# Substitutions in a minibinder against a Bacteroidota glyoxalase/bleomycin resistance protein/dioxygenase

Target sequence: MKAIENIILPVSNQNISKEFYLKLGFQIVIEVDMGEGHQWIQLGLNDQYTTIALLKNWPYSKLVAGSFQGLILETDDIYREKEELERKGIYMSEIRETRSGKIAFIKDPDDNGLTIHQFIFRSQLNNLKK

Starting binder sequence: SEKRRLRAQIKRALEAGDDMAGLLILARFIQPVKDDRARYGPRNTGEAKLNERVAEAAKKWSRSVMKGKVDQKAKDDLLRVLSE

Here is the predicted structure of the unmutated complex.
């Protein structure tokens, strides 16, 4: 395999879901009207090659809105992220401490699950607290 | 141009019966056509008019591909526009 090109997220309302992912910091790469209330919406994050697509239908698999539970997003500061997202109307769960860092959960408008993760040891030299 | 190259690729994919490849290329073609229309308004060049006609003709076919039931008449109409 050469690369992960795109990941399809199953959604019921493409415009509502688009606004949610824009609040998370995603940016529009493709937004195309296909008529009759259908769109092709493809979002990027920063300078990453991989995009997500917000689709209601796909001919090669059944899309069930809310069924996708495997998206993990990294943040440098999960407490700051929680504060900023809550200001935008997005509820984040309580932040949990783990051995590898800090973790919390959010749901998109269709209850697709997202995990927000901050690594504790990303800057190894700066973490010499003993 | 990038749009001309993408139109040729869409046409080849459709002629080869690869509607999914055509759809994926179409999405990458329509975005810059939309951006140019928003930035400059309608342009009177033959290529700009062809690009917009392709984008419009592709709507019915593209929806049918995503629903898993390719509309052959819509595909033939799109191929006709792509061949101009």
């Amino acid at each position: 395999m050469k690369a992960i090109e795109n990941i399809i997220l199953p959604v019921s309302n493409q415009n509502i879901s688009k606004e949610f992912y824009l609040k998370l910091g995603f940016q529009i790469v493709i937004e195309v009207d296909m008529g009759e209330g259908h769109q092709w919406i493809q979002l990027g994050l920063n300078d990453q090659y991989t995009t997500i697509a917000l689709l209601k239908n796909w001919p090669y698999s059944k899309l069930v809105a809310g069924s996708f539970q495997g998206l993990i997003l990294e943040t440098d500061d999960i407490y700051r992220e929680k504060e900023e997202l809550e200001r935008k109307g997005i509820y984040m769960s309580e932040i949990r401490e783990t051995r590898s860092g800090k973790i919390a959960f959010i749901k998109d408008p269709d209850d697709n699950g997202l995990t927000i993760h901050q690594f504790i040891f990303r800057s190894q030299l700066n973490n010499l607290k003993k | 141009s990038e749009k001309r190259r993408l139109r040729a690729q869409i046409k080849r994919a459709l002629e080869a019966g690869d509607d999914m490849a055509g759809l994926l290329i179409l999405a990458r073609f329509i975005q810059p056509v939309k951006d140019d229309r928003a930035r400059y308004g309608p342009r009177n060049t033959g290529e700009a008019k062809l690009n917009e006609r392709v984008a419009e003709a592709a709507k019915k076919w593209s929806r049918s591909v995503m629903k898993g039931k390719v509309d052959q008449k819509a595909k033939d109409d799109l191929l006709r526009v792509l061949s101009e």

All structures and binding outcomes below were computed, not measured.

## Round 1

Computationally, the binder carrying Met20→Phe/Met66→Val bound less favorably than its parent, the starting design. Met20 had contacted target Trp58, Pro59 and Tyr60, and Met66 target Met34 and Trp40. The variant could not be placed reliably, and neither substitution could be blamed individually.

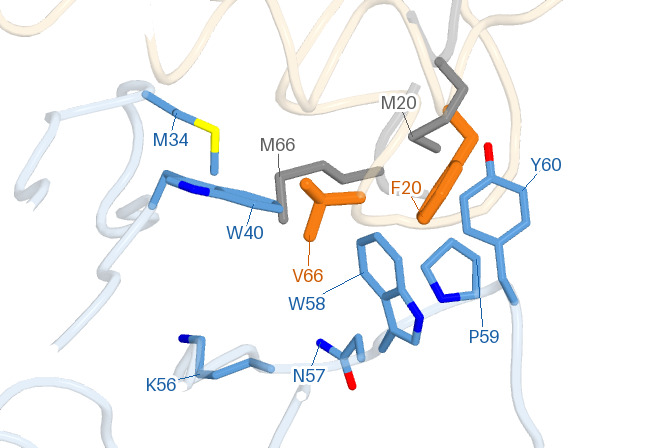
Met20→Phe/Met66→Val near target Met34, Trp40 and Trp58, with old side chains gray, new ones orange and target residues blue. Throughout, dashed lines are the polar contacts of just the one model drawn; a bond that most other predictions lack is treated as absent in the text.

## Round 2

Predicted affinity with Ala27→Ile/Arg28→Tyr/Lys67→Arg was about that of the parent, which was retained. Ile27 preserved packing against target Ile30 and Trp40. Tyr28 exchanged a salt bridge to target Glu5 for contact with target Ile30, and Arg67 hydrogen-bonded to target His38. Gains and losses may have cancelled.

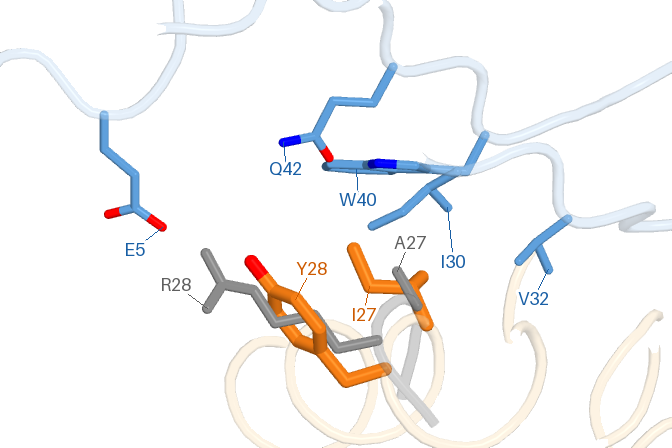
Ala27→Ile/Arg28→Tyr near target Glu5, Ile30 and Trp40.

## Round 3

Met66→Phe was predicted to enhance binding greatly and was carried forward. Methionine had touched target Met34 and Trp40, whereas phenylalanine lay against target His38, Trp40, Trp58 and Pro59. Binder Leu26 now reached target Met34. A bulkier, less flexible hydrophobic side chain probably fitted this aromatic patch better.

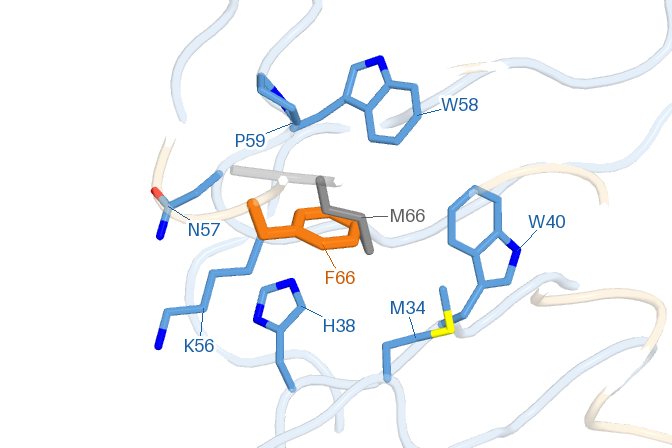
Met66→Phe among target His38, Trp40, Trp58 and Pro59.

## Round 4

Lys3→Glu/Met20→Gln/Arg63→Ala was predicted to benefit binding, and the variant became the parent. Gln20 still rested against target Trp58 and Tyr60, but hydrogen-bonded to the target's Pro59 backbone, while binder Asp19 bonded to target Tyr60. Ala63 gave up a salt bridge to target Glu36 and formed a backbone-to-backbone hydrogen bond with target Met34. Binder position 3 made no persistent contact. The individual contributions were not separated.

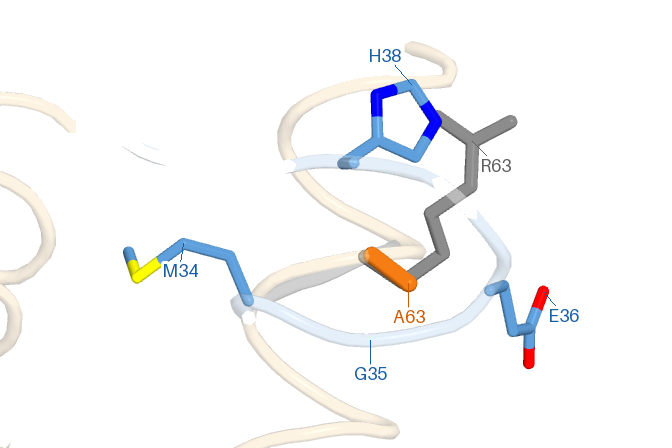
Arg63→Ala beside target Met34, Gly35 and Glu36.

## Round 5

Introduced into the parent, Ser62→Glu produced a loss in predicted binding and was discarded. The serine's hydrogen bond to the target's Met34 backbone disappeared, as did packing of binder Leu26 and Lys59 against that methionine. Glutamate may be too long here, or repelled by target Asp33.

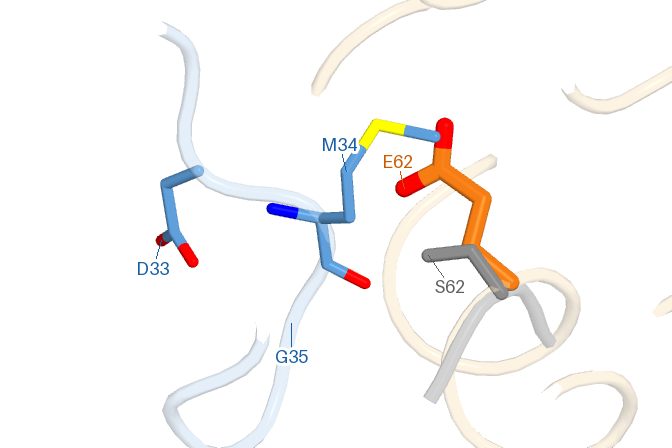
Ser62→Glu beside target Asp33, Met34 and Gly35.

## Round 6

Computationally, the binder carrying Ile30→Met/Lys60→Tyr bound more favorably than the parent and replaced it. Met30 touched target Val32, as isoleucine had, and binder position 60 made no lasting target contact before or after. The contacts did not explain the gain.

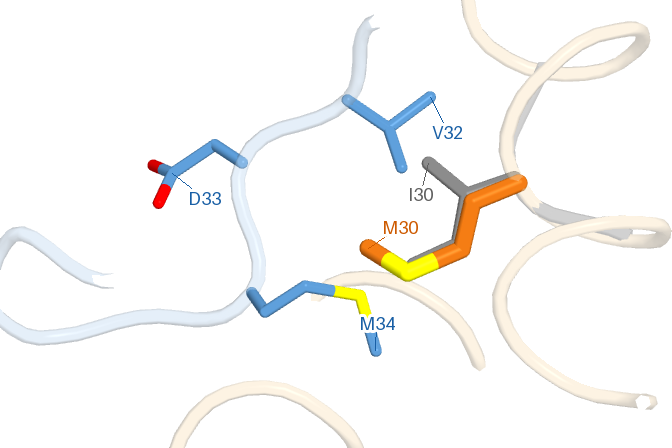
Ile30→Met near target Val32, Asp33 and Met34.

## Round 7

Predicted affinity with Ala27→Tyr/Phe66→Leu declined steeply, and the parent was kept. Ala27 had sat against target Ile30 and Trp40, and Phe66 against target Met34, His38 and Trp40. No dependable binding mode emerged. Crowding by tyrosine or loss of the phenylalanine ring could have been responsible.

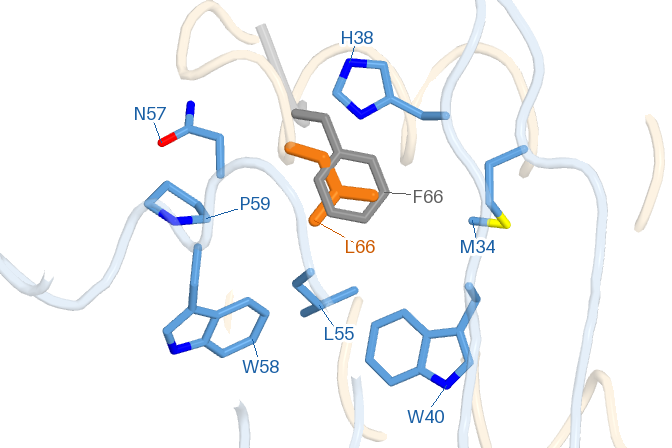
Phe66→Leu near target Met34, His38 and Trp40.

## Round 8

Gln20→Tyr was predicted to be highly detrimental to binding and was rejected. Tyrosine still touched target Trp58 and Tyr60, but a backbone hydrogen bond to the latter replaced the bond to target Pro59. Binder Asp19, Leu23 and Leu24 also lost contacts, suggesting that the ring disturbed its neighbors.

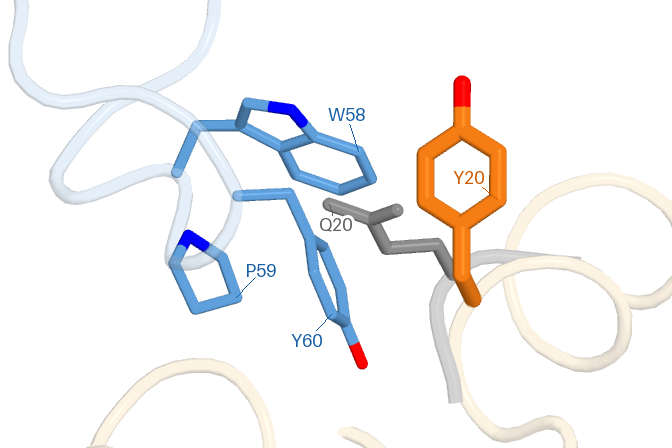
Gln20→Tyr beside target Trp58, Pro59 and Tyr60.

## Round 9

Introduced into the parent, Gln20→Pro/Ser62→Asn produced a large loss in modelled binding and was dropped. Asn62 preserved the serine's contacts with target Met34. Pro20 lacked the hydrogen bond to target Pro59, and binder Lys59 lost its salt bridge to target Asp33. Proline, which cannot donate a hydrogen bond, may have distorted the second helix, although its effect was not isolated.

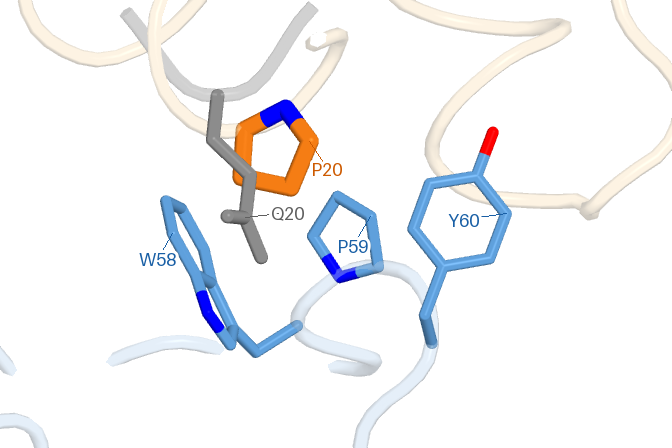
Gln20→Pro near target Trp58, Pro59 and Tyr60.

## Round 10

Computationally, the binder carrying Phe66→Leu alone bound comparably to the parent, which stayed in place. Leucine lost contact with target Trp40 but kept target Met34 and His38 and the backbone hydrogen bond to target Asn57. An aromatic ring therefore appeared dispensable, implicating Ala27→Tyr in round 7.

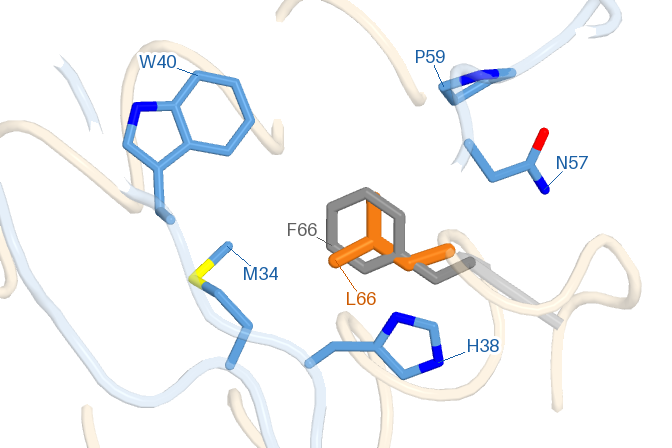
Phe66→Leu among target Met34, His38, Trp40 and Asn57.

## Round 11

Predicted affinity with Gln31→Phe/Lys59→Asn fell far below the parent's, and the pair was rejected. Gln31 had hydrogen-bonded to the target's Glu31 backbone, and Lys59 had formed a salt bridge with target Asp33. Neither new side chain could reproduce its predecessor's interaction, a plausible cause, though no reliable complex was obtained.

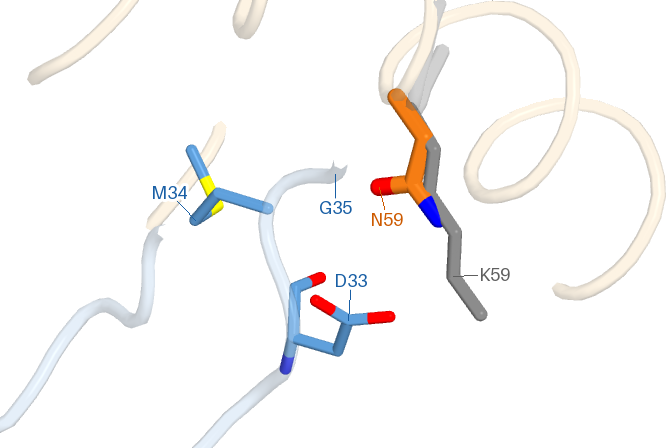
Lys59→Asn near target Asp33, Met34 and Gly35.

## Round 12

Gln20→Val/Lys67→Tyr was predicted to reduce binding greatly and was not kept. Val20 retained packing against target Trp58 and Tyr60 without the hydrogen bond to target Pro59. Tyr67 touched target Asn57 in place of a salt bridge to target Glu36. The two effects could not be separated.

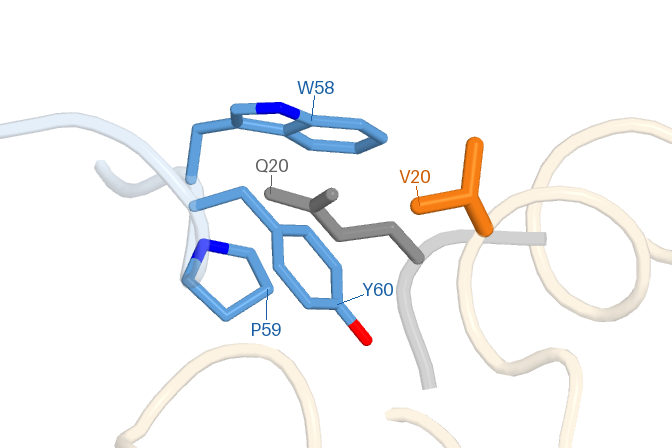
Gln20→Val beside target Trp58, Pro59 and Tyr60.

## Round 13

Relative to the parent, Ser62→Gly/Ala63→Arg/Lys73→Glu was predicted to be strongly detrimental and was discarded. Binder positions 62 and 63 both lost hydrogen bonds to the target's Met34 backbone, and Arg63 touched target Glu36 without recovering its earlier salt bridge. Glu73 made no stable target contact. Glycine may also have destabilized the third helix.

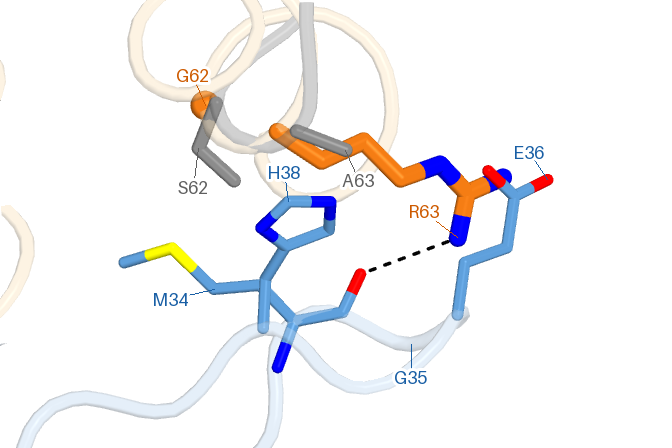
Ser62→Gly/Ala63→Arg near target Met34, Gly35 and Glu36.

## Round 14

Introduced into the parent, Met30→Trp/Gln31→Tyr produced a large loss in computed binding and was rejected. Trp30 lost the methionine's contact with target Val32. Tyr31 lay against target Val32 and Met34 but lacked the hydrogen bond to the target's Glu31 backbone, which binder Lys34 also lost. Adjacent large rings may not fit along this strand.

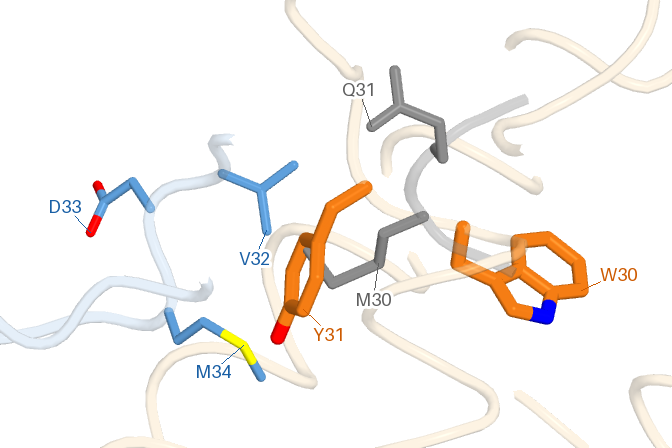
Met30→Trp/Gln31→Tyr near target Val32 and Met34, with the old binder superposed on the new pose.

## Round 15

Computationally, the binder carrying Gln20→Trp bound far less favorably than the parent, which was retained. As with tyrosine, packing against target Trp58 and Tyr60 persisted, the bond to target Pro59 vanished, and binder Asp19, Leu23 and Leu24 lost contacts. Aromatic bulk again seemed poorly accommodated.

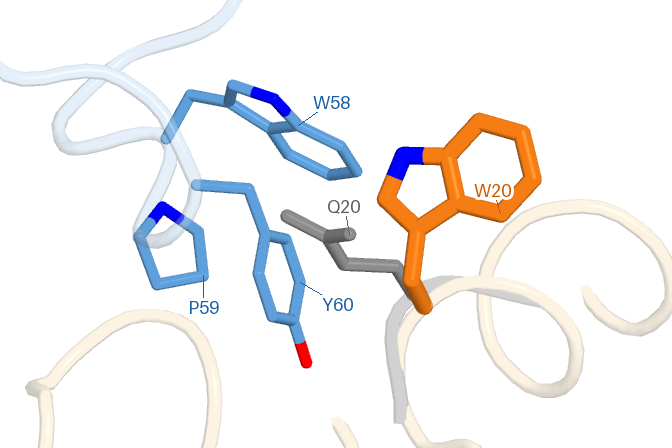
Gln20→Trp beside target Trp58, Pro59 and Tyr60.

## Round 16

Predicted affinity with Leu24→Met/Val70→Leu showed no clear departure from the parent, which was kept. Met24 retained target Trp40 but not Trp58, which binder Phe66 now touched, and Leu70 made no sustained contact. The hydrogen bonds from binder Asp19 and Gln20 also disappeared, so their loss alone probably did not explain the earlier declines at position 20.

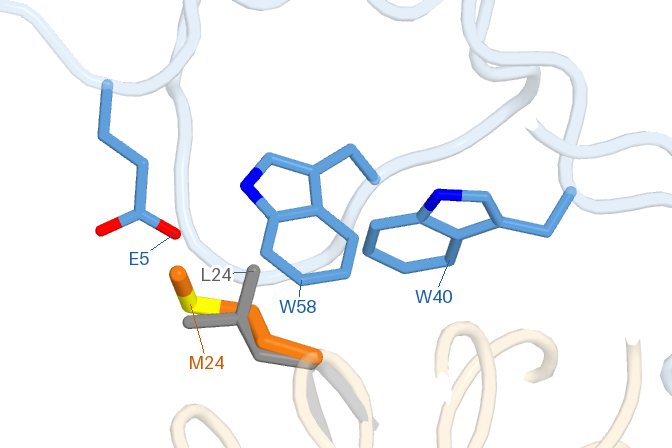
Leu24→Met near target Glu5, Trp40 and Trp58.

## Round 17

Leu23→Gln/Arg28→His/Phe66→His was predicted to reduce binding and was dropped. Gln23 lost contact with target Pro59, and His28 lacked the salt bridge to target Glu5. His66 gained hydrogen bonds to target His38 and the target's Lys56 backbone but left target Met34 and Trp40. The new bonds may not have repaid the lost hydrophobic packing and charge pairing.

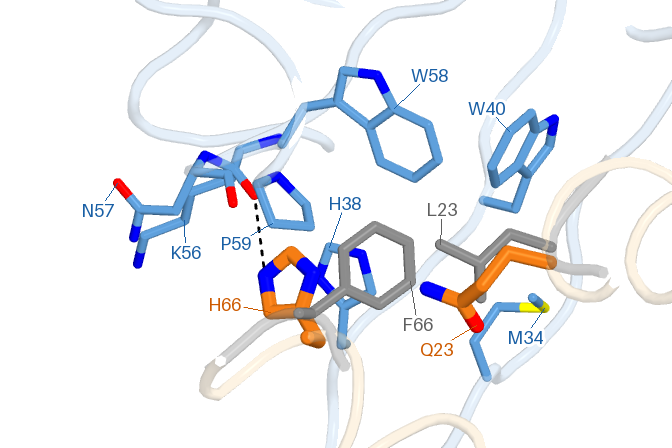
Leu23→Gln/Phe66→His near target His38, Trp40, Asn57 and Trp58.

## Round 18

Pro32→Ala/Lys67→Asp was predicted to be roughly neutral for binding and was not adopted. Binder position 32 made no consistent target contact in either form. Asp67 replaced the salt bridge to target Glu36 with a hydrogen bond to target His38, suggesting that this bridge was replaceable.

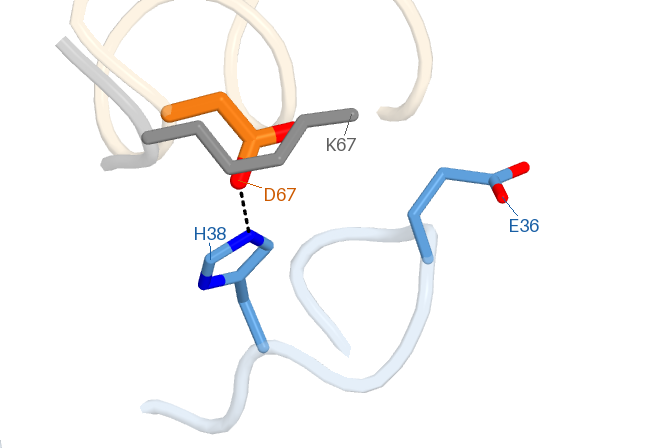
Lys67→Asp near target Glu36 and His38.

## Final design and interface preferences

The best design arose in round 6 and carried Lys3→Glu/Met20→Gln/Ile30→Met/Lys60→Tyr/Arg63→Ala/Met66→Phe. It was predicted to bind far better than the starting design, through a confidently modelled interface.

Final binder sequence: SEERRLRAQIKRALEAGDDQAGLLILARFMQPVKDDRARYGPRNTGEAKLNERVAEAAKYWSASVFKGKVDQKAKDDLLRVLSE

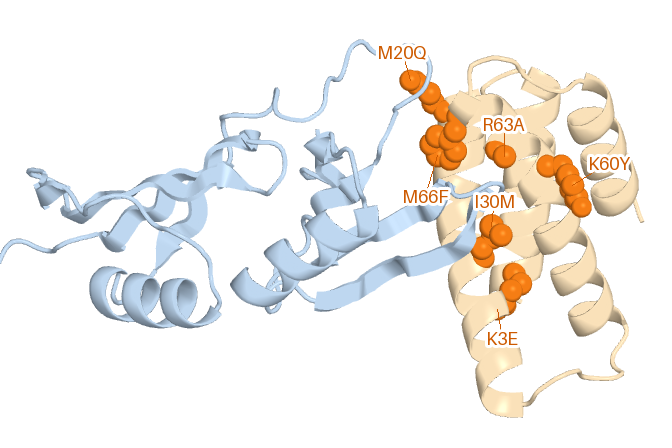
The final complex, with the target pale blue, the binder pale orange and side chains differing from the start as orange spheres.

The predictions favored hydrophobic coverage of target Met34, His38, Trp40 and Trp58, supplied by binder Leu23, Leu24, Leu26 and especially position 66, where phenylalanine surpassed methionine and leucine matched phenylalanine. Binder Ala27 and Met30 covered target Ile30 and Val32.

Around this core, the favored design hydrogen-bonded to the target backbone through Gln20, Gln31, Lys34 and the small residues Ser62 and Ala63. Binder Arg28, Lys59 and Lys67 paired with acidic target residues, although positions 28 and 67 tolerated some change.

The predictions most directly disfavored large aromatic residues at binder position 20 and glutamate at 62. Combined substitutions also argued, less decisively, against proline or valine at 20, bulky rings at 27, 30 and 31, and polar replacements within the hydrophobic core.